# Nanobody designs against Serratia YmgB/AriR

The target is the biofilm development protein YmgB/AriR from Serratia.

Target sequence: MRHSIRQTAKEISEYFNTSDAETRQHAPTLTALVSEMVQDGQPVSNKTLVARLVHKLELESDERQLHNYRLVLEHLLIKNADAAGQ

Starting nanobody, numbered sequentially along the chain: QVQLQESGGGLVQPGGSLRLSCAASGSISSFLYVGWYRQPPGKQREWVATILSNGEILYADSVKGRFAISRDNAKNTVYLQMNDLKPEDTAVYYCNAMSGTSSSWGQGTQVTVSS

Predicted starting complex, target first:
Amino acid sequence: MRHSIRQTAKEISEYFNTSDAETRQHAPTLTALVSEMVQDGQPVSNKTLVARLVHKLELESDERQLHNYRLVLEHLLIKNADAAGQ
Amino acid sequence: QVQLQESGGGLVQPGGSLRLSCAASGSISSFLYVGWYRQPPGKQREWVATILSNGEILYADSVKGRFAISRDNAKNTVYLQMNDLKPEDTAVYYCNAMSGTSSSWGQGTQVTVSS
Repeated sequence: MRHSIRQTAKEISEYFNTSDAETRQHAPTLTALVSEMVQDGQPVSNKTLVARLVHKLELESDERQLHNYRLVLEHLLIKNADAAGQ
Repeated sequence: QVQLQESGGGLVQPGGSLRLSCAASGSISSFLYVGWYRQPPGKQREWVATILSNGEILYADSVKGRFAISRDNAKNTVYLQMNDLKPEDTAVYYCNAMSGTSSSWGQGTQVTVSS
């Protein structure tokens, strides 16, 4: 299933509307990941983003992009403490 | 859904060491990650350390150089070696693992660092 440019932009915006300032510091990488997930028809959540990031780390060869993925992953792991606390 | 059981907590004096274990009901070689969190008394739960499926390890700044996470795939167990323990390390320690898009939490094990 293919999503329109407008639907993808809407889902990206909705993701960041519910995020905090620290999450927005990672906006370029998160925007790309969310866009990929929306195009793939996959649900977007911090858990599914973590899963995708782990796979990206296994496949990526560009050291700068690996560094960016690690920083985002650390951020999401930190946020995972809040979700468990609900 | 995988089941996790922590063990190894206890009472220890400052400067002491403990090793925590997180035993899993399934093969940990299939997990995307296994990690440790802790909840100090009266505070929110905080991230401590994580080992990823590719073997990469991430630590919170507050524990770098003192704590070491490791895994034993044959025993389906992840360990947290805690050295040079301080009173601020007092907390209930939880392990957390992700398999696919499902995650699980253990019940927690109490670590108390007091003189």

Every structure and every effect on binding described here is predicted by computation, not measured.

## CDR3 and the base of CDR2

What does Asn96Thr, in the binder's CDR3, do to the starting design?

Result: It is predicted to weaken binding greatly. Asn96 hydrogen-bonds to target Asn80, whereas the threonine design finds no reliable placement. The shorter, branched side chain probably cannot reproduce the bond.

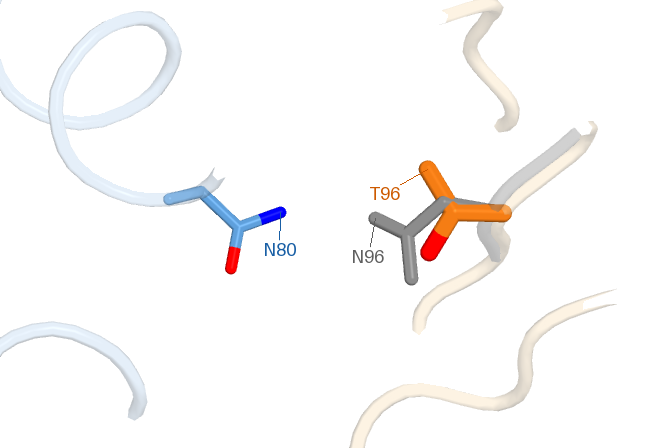
Asn96Thr near target Asn80, overlaid on the earlier pose, with the old side chain gray, the new one orange and target residues blue. Here and below, any dashes link polar atoms that lie close in one sampled model; the discussion ignores those that don't recur across predictions.

How does the CDR2 pair Thr50Ile/Ser53Gln compare?

Result: It scores far below the starting design. Binder Thr50 rests against target Leu77, and Ser53 hydrogen-bonds to target Glu58. With both enlarged, the binding position becomes uncertain, and neither replacement can be blamed individually.

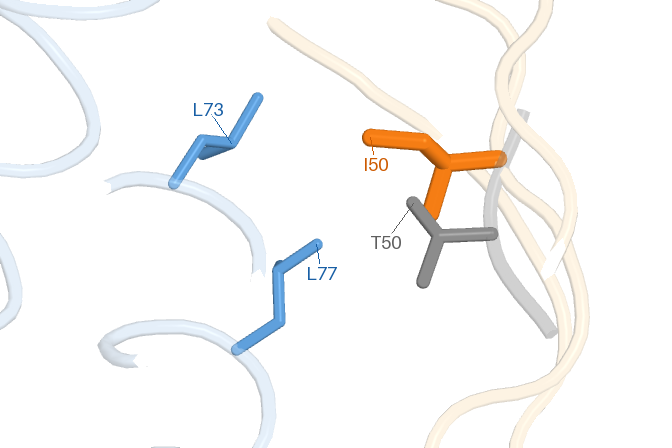
Thr50Ile with target Leu73 and Leu77.

What happens with Thr101Tyr in CDR3?

Result: It is predicted to be deleterious. Threonine only grazes target Lys47 and Thr48, while tyrosine lies against target Thr48 and Ala51, and binder Asn54 gains contact with target Glu58. These added contacts do not explain the decline.

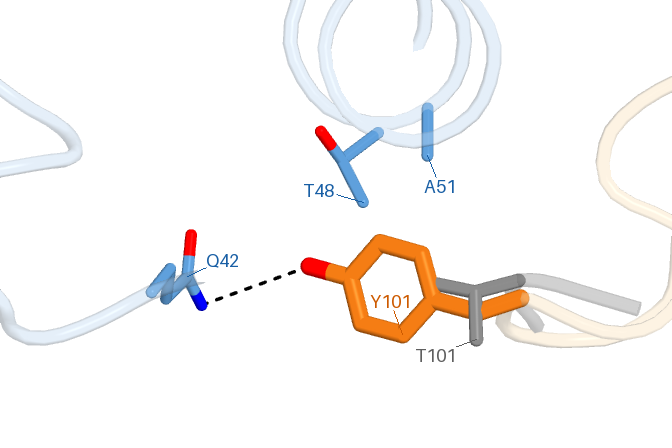
Thr101Tyr with target Gln42, Thr48 and Ala51.

How does Asn96Ile fare?

Result: This design is expected to be a weaker binder. It has no dependable placement, and isoleucine lacks the polar group needed to hydrogen-bond to target Asn80. As with threonine, losing the amide is the likely cost.

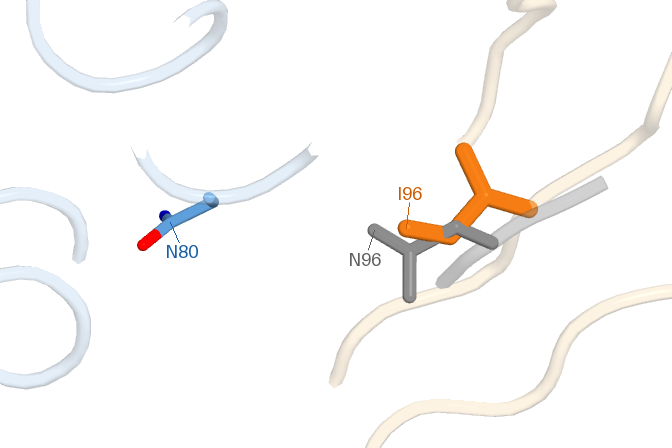
Asn96Ile with target Asn80.

What is the effect of Gly100Ser in CDR3?

Result: It is predicted to strengthen binding, and this becomes the working design. Glycine brushes target Ala51 and serine brushes target Lys47, so contacts offer little explanation. Serine may make the loop less flexible.

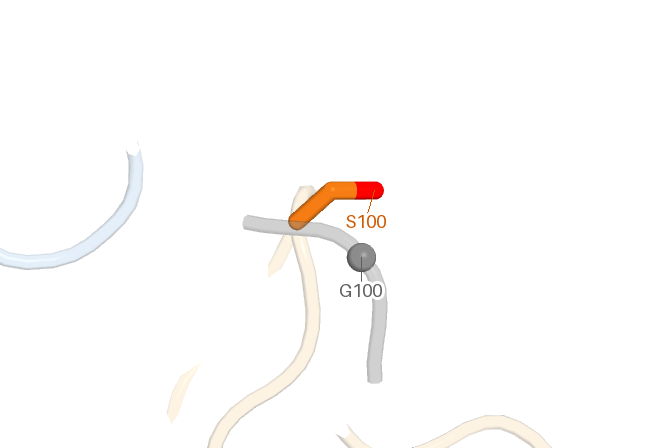
Gly100Ser, with no target residue near enough to be drawn.

What does Asn96Thr do with Ser100 in place?

Result: It scores below the working design. The hydrogen bond to target Asn80 disappears, and threonine makes no consistent contact in its stead, supporting the idea that this site needs asparagine's reach.

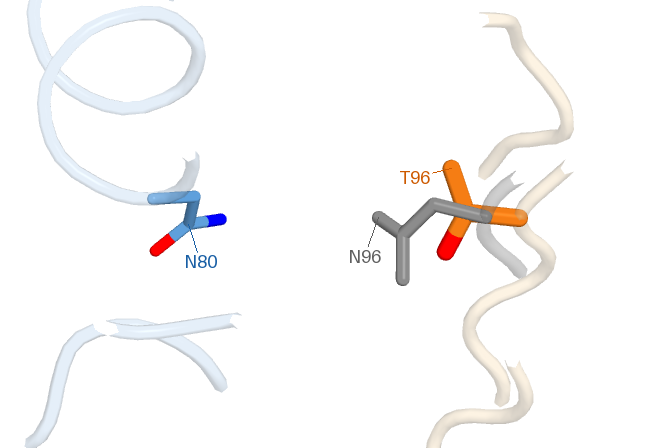
Asn96Thr with target Asn80.

And the combination Thr50Tyr/Asn96Thr?

Result: It is far inferior by the score. The design cannot be placed reliably after changing the binder's contacts with both target Leu77 and Asn80. Asn96Thr is already unfavorable alone; a large ring at position 50 may add crowding.

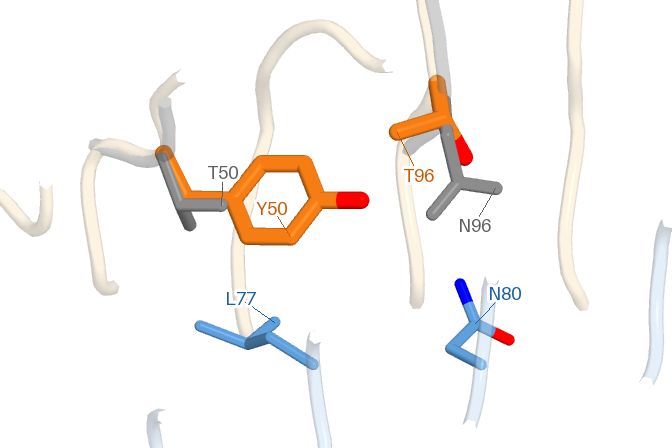
Thr50Tyr/Asn96Thr overlaid on the earlier pose, with target Leu77 and Asn80.

## CDR1 and the neighboring loops

What follows from Tyr33Arg/Asn54Tyr, in CDR1 and CDR2?

Result: The pair is predicted to be strongly deleterious. Binder Tyr33 sits against target Val50 and Leu77 and hydrogen-bonds to target Asn80, while binder Asn54 only skims target Leu57 and Glu58. The new design has no well-defined binding position, and this comparison cannot separate the two effects.

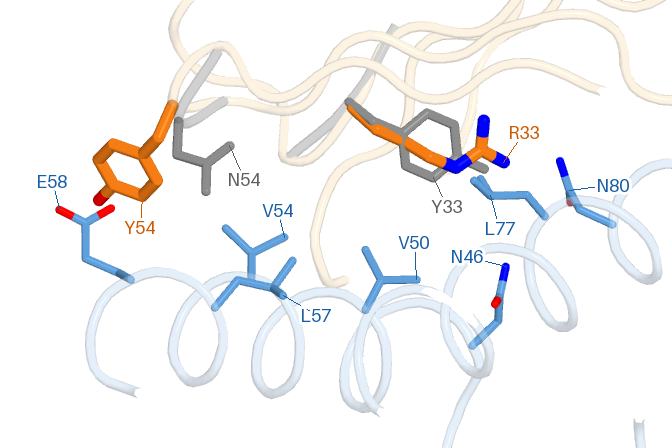
Tyr33Arg/Asn54Tyr overlaid on the earlier pose, with target residues including Val50, Leu57, Glu58, Leu77 and Asn80.

How does Ser102Asn in CDR3 compare?

Result: It is predicted to be neutral and is not kept. Both small polar side chains make only slight contact with target Lys47, suggesting that little depends on the choice between them.

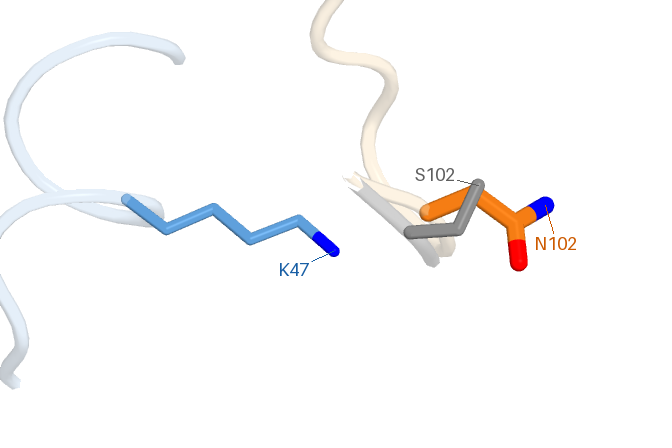
Ser102Asn with target Lys47.

What does Tyr33Arg do alone?

Result: It is predicted to weaken binding sharply. Even without Asn54Tyr, no reliable placement emerges. A flexible, charged side chain is probably a poor substitute for a ring that covers nonpolar target Val50 and Leu77 while bonding to Asn80.

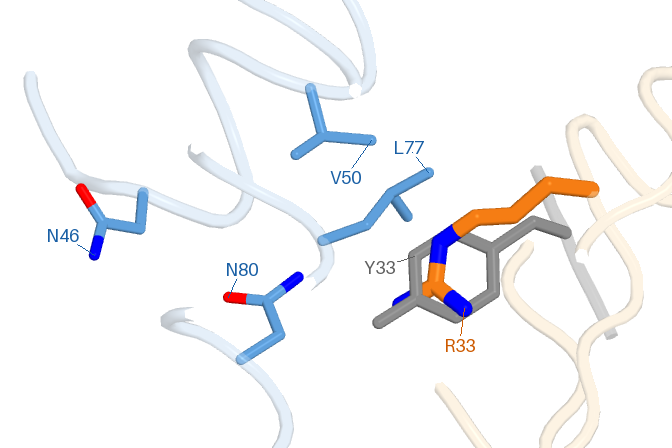
Tyr33Arg with target Asn46, Val50, Leu77 and Asn80.

## CDR2 and the tip of CDR3

What is the effect of Glu56Phe in CDR2?

Result: It scores about level with the working design, which stays unchanged. Glu56 forms a salt bridge with target Arg70 in the starting design, but here only grazes Arg70 and Leu57. Phenylalanine presses against both, and binder Leu52 and Asn54 gain contact with target Val54. The extra packing may just offset the loss of a complementary charge.

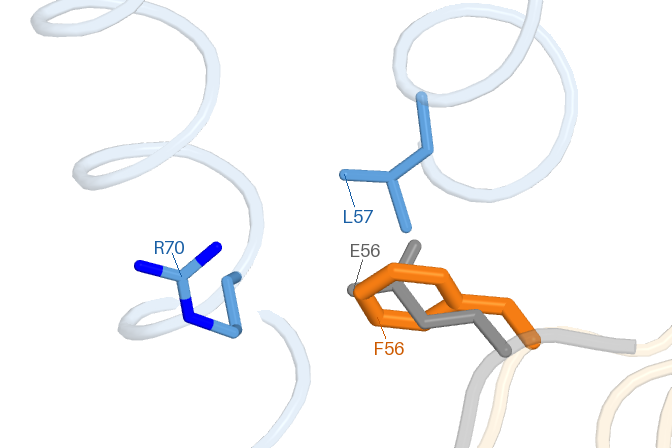
Glu56Phe with target Leu57 and Arg70.

How does Leu52Ile/Ser53Lys, also in CDR2, fare?

Result: It is expected to be a stronger binder, and both replacements are carried forward. Leu52 contacts target Leu73, while isoleucine reaches both Leu73 and Val54. Ser53 skims target Val54; lysine skims Val54 and Glu58, without a salt bridge. Binder Leu32 also gains contact with target Val54, and binder Trp105 with target Gln86. Fuller burial of Val54 could explain the gain, but neither replacement is tested alone.

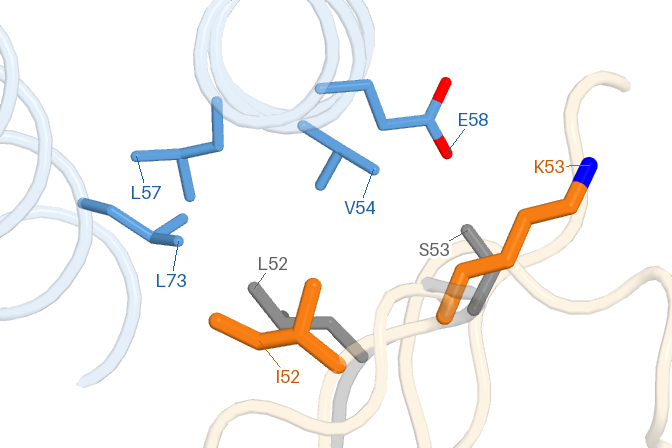
Leu52Ile/Ser53Lys with target Val54, Leu57, Glu58 and Leu73.

What happens with Ser100Glu?

Result: It is predicted to be beneficial and joins the working design. Serine has no lasting target contact, whereas glutamate hydrogen-bonds to target His55. Its longer reach and accepting carboxylate plausibly account for the gain. Elsewhere, binder Leu58 gains contact with target Glu74, and binder Trp105 loses target Gln86.

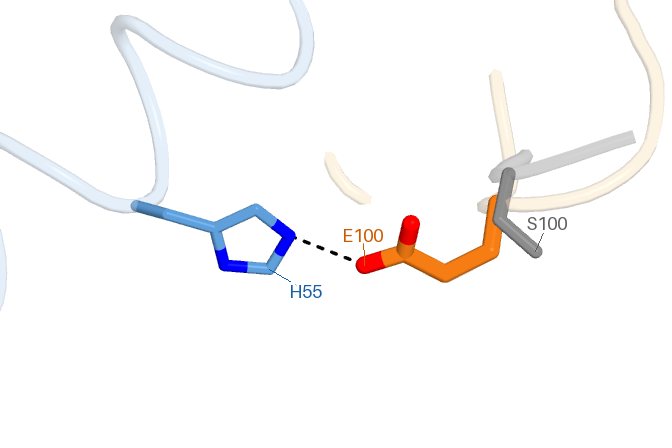
Ser100Glu with target His55.

What does Leu58Tyr in CDR2 do?

Result: It is superior by the score and is kept. Leucine lies against target Leu73 and Glu74; tyrosine retains Leu73 and exchanges Glu74 for Arg70. A flat ring may suit this spot because it can meet both a nonpolar leucine and arginine's long side chain.

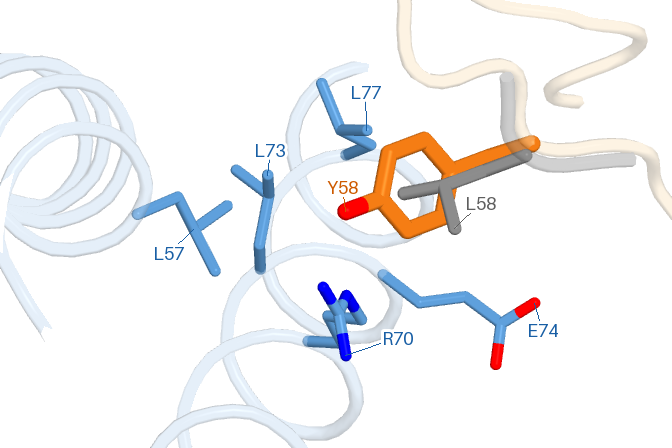
Leu58Tyr with target residues including Arg70, Leu73 and Glu74.

## Contacts across the three loops

How does Leu32Phe/Asn96Tyr, in CDR1 and CDR3, compare?

Result: It scores far below the working design. Beforehand, binder Leu32 contacts target Ala51 and Val54, and Asn96 bonds to target Asn80. Afterward the nanobody shifts, putting Phe32 against target Ala9, Ile12, Ser13 and Phe16, and Tyr96 against target Val38. Binder Tyr33 and Tyr37 lose their hydrogen bonds to target Asn80, and Tyr37 also loses its bond to the target's Leu77 backbone. The two rings together may be too bulky for the original site.

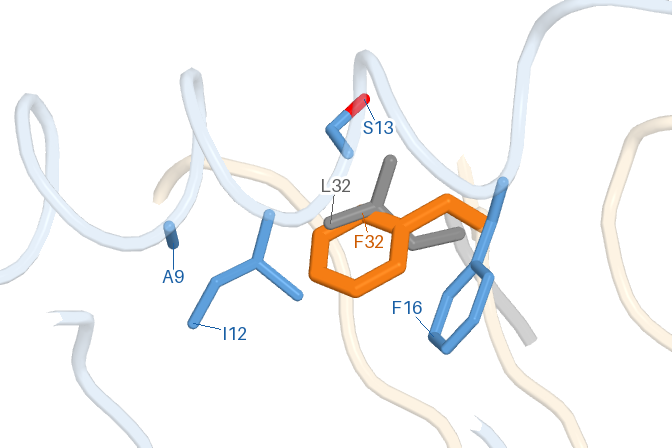
Leu32Phe with target Ala9, Ile12, Ser13 and Phe16, the old binder overlaid on the new pose.

What is the effect of Glu100Tyr?

Result: This design is expected to be a much weaker binder. The hydrogen bond to target His55 gives way to a glancing contact. Glycine and serine also lack that bond, so the ring's bulk may be an additional cost.

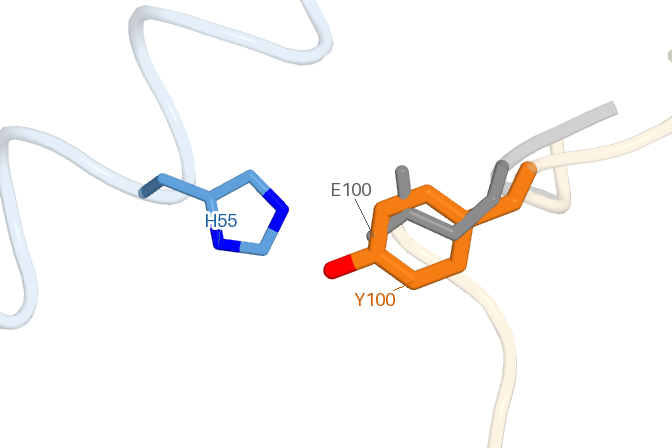
Glu100Tyr with target His55.

How does Glu56Thr fare?

Result: It is predicted to weaken binding. In the working design, Glu56 again forms a salt bridge with target Arg70, while the short, uncharged threonine holds no target contact. Unlike phenylalanine earlier, it apparently offers no packing in compensation.

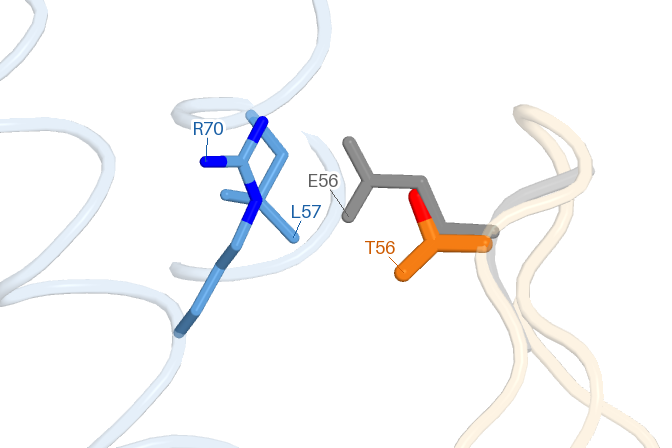
Glu56Thr with target Leu57 and Arg70.

What does Tyr33Arg do in the present working design?

Result: It is far inferior by the score. Arginine only brushes target Val50, Leu77 and Asn80, losing tyrosine's packing and hydrogen bond. Binder Tyr37 also loses its packing against target Asn80 and its bonds to Asn80 and the Leu77 backbone. Tyr33 therefore seems to help seat the neighboring framework.

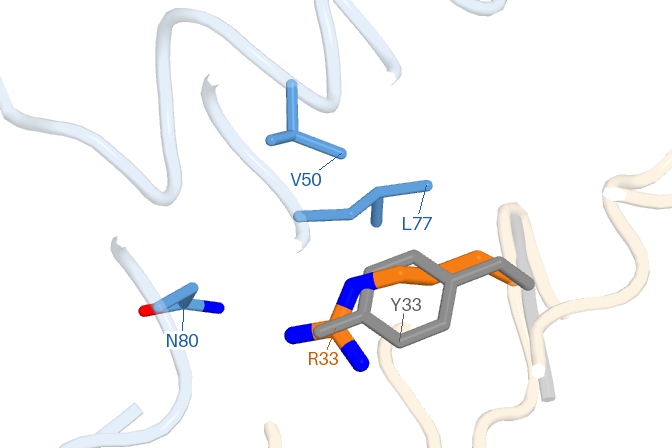
Tyr33Arg with target Val50, Leu77 and Asn80.

And Tyr33Leu?

Result: It is predicted to be deleterious. Leucine makes only light contact with target Val50 and Leu77 and cannot hydrogen-bond to Asn80, although binder Tyr58 gains contact with Leu77. The drop is smaller than with arginine, suggesting that nonpolar character helps but cannot replace tyrosine's ring and hydroxyl.

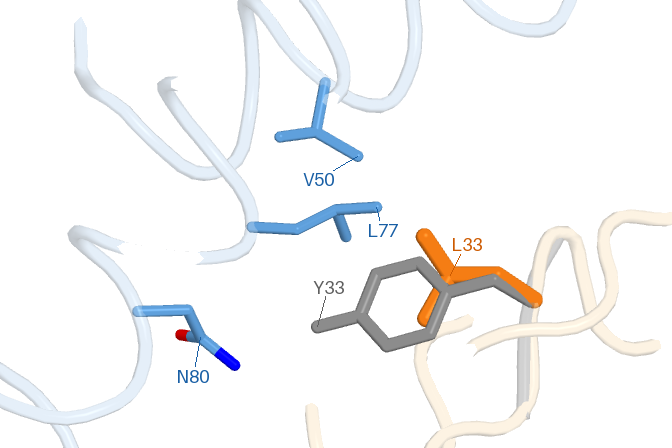
Tyr33Leu with target Val50, Leu77 and Asn80.

## What the predictions favor

The best design carries Leu52Ile/Ser53Lys/Leu58Tyr/Gly100Glu. It scores far above the starting design, and its interface is predicted with confidence.

Final sequence: QVQLQESGGGLVQPGGSLRLSCAASGSISSFLYVGWYRQPPGKQREWVATIIKNGEIYYADSVKGRFAISRDNAKNTVYLQMNDLKPEDTAVYYCNAMSETSSSWGQGTQVTVSS

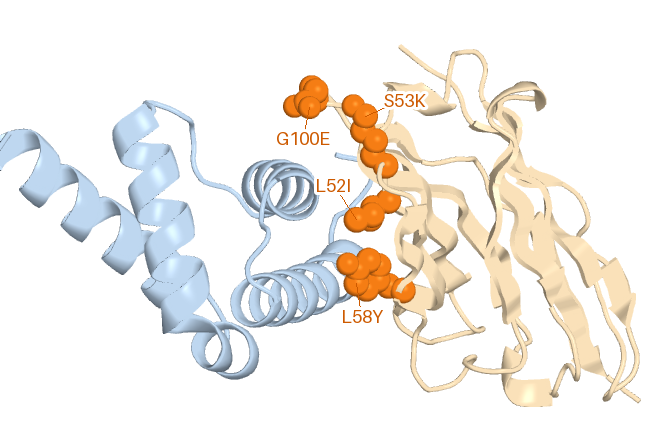
The whole final complex, with the target pale blue, the binder pale orange and side chains that differ from the start as orange spheres.

The predictions favor a binder that surrounds target Asn80 with hydrogen-bonding partners and covers the nonpolar helical surface beside it. Binder Tyr33, Tyr37 and Asn96 supply those bonds, with an aromatic ring and hydroxyl preferred at 33 and a small amide at 96. Binder Tyr33, Trp47 and Thr50 cover target Leu77, while Leu32, Ile52 and Met98 extend the packing over target Val50, Ala51, Val54 and Leu73. Binder Tyr37, Trp47 and Met98 are never varied, so their roles rest on modelled contacts alone.

Around this core, the predictions favor glutamate at binder position 100 for target His55, tyrosine at 58 for target Arg70 and Leu73, and a side chain at 56 that reaches Arg70, either glutamate or possibly phenylalanine. Isoleucine at 52 and lysine at 53 are supported only as a pair.

The predictions disfavor arginine or leucine at binder position 33, threonine or isoleucine at 96, threonine at 56, and tyrosine at 100 or 101. Larger side chains at 32 and 50 also fare poorly, though only in combinations. Added contact is not enough on its own: the favored designs extend the interface while preserving the bonds around target Asn80.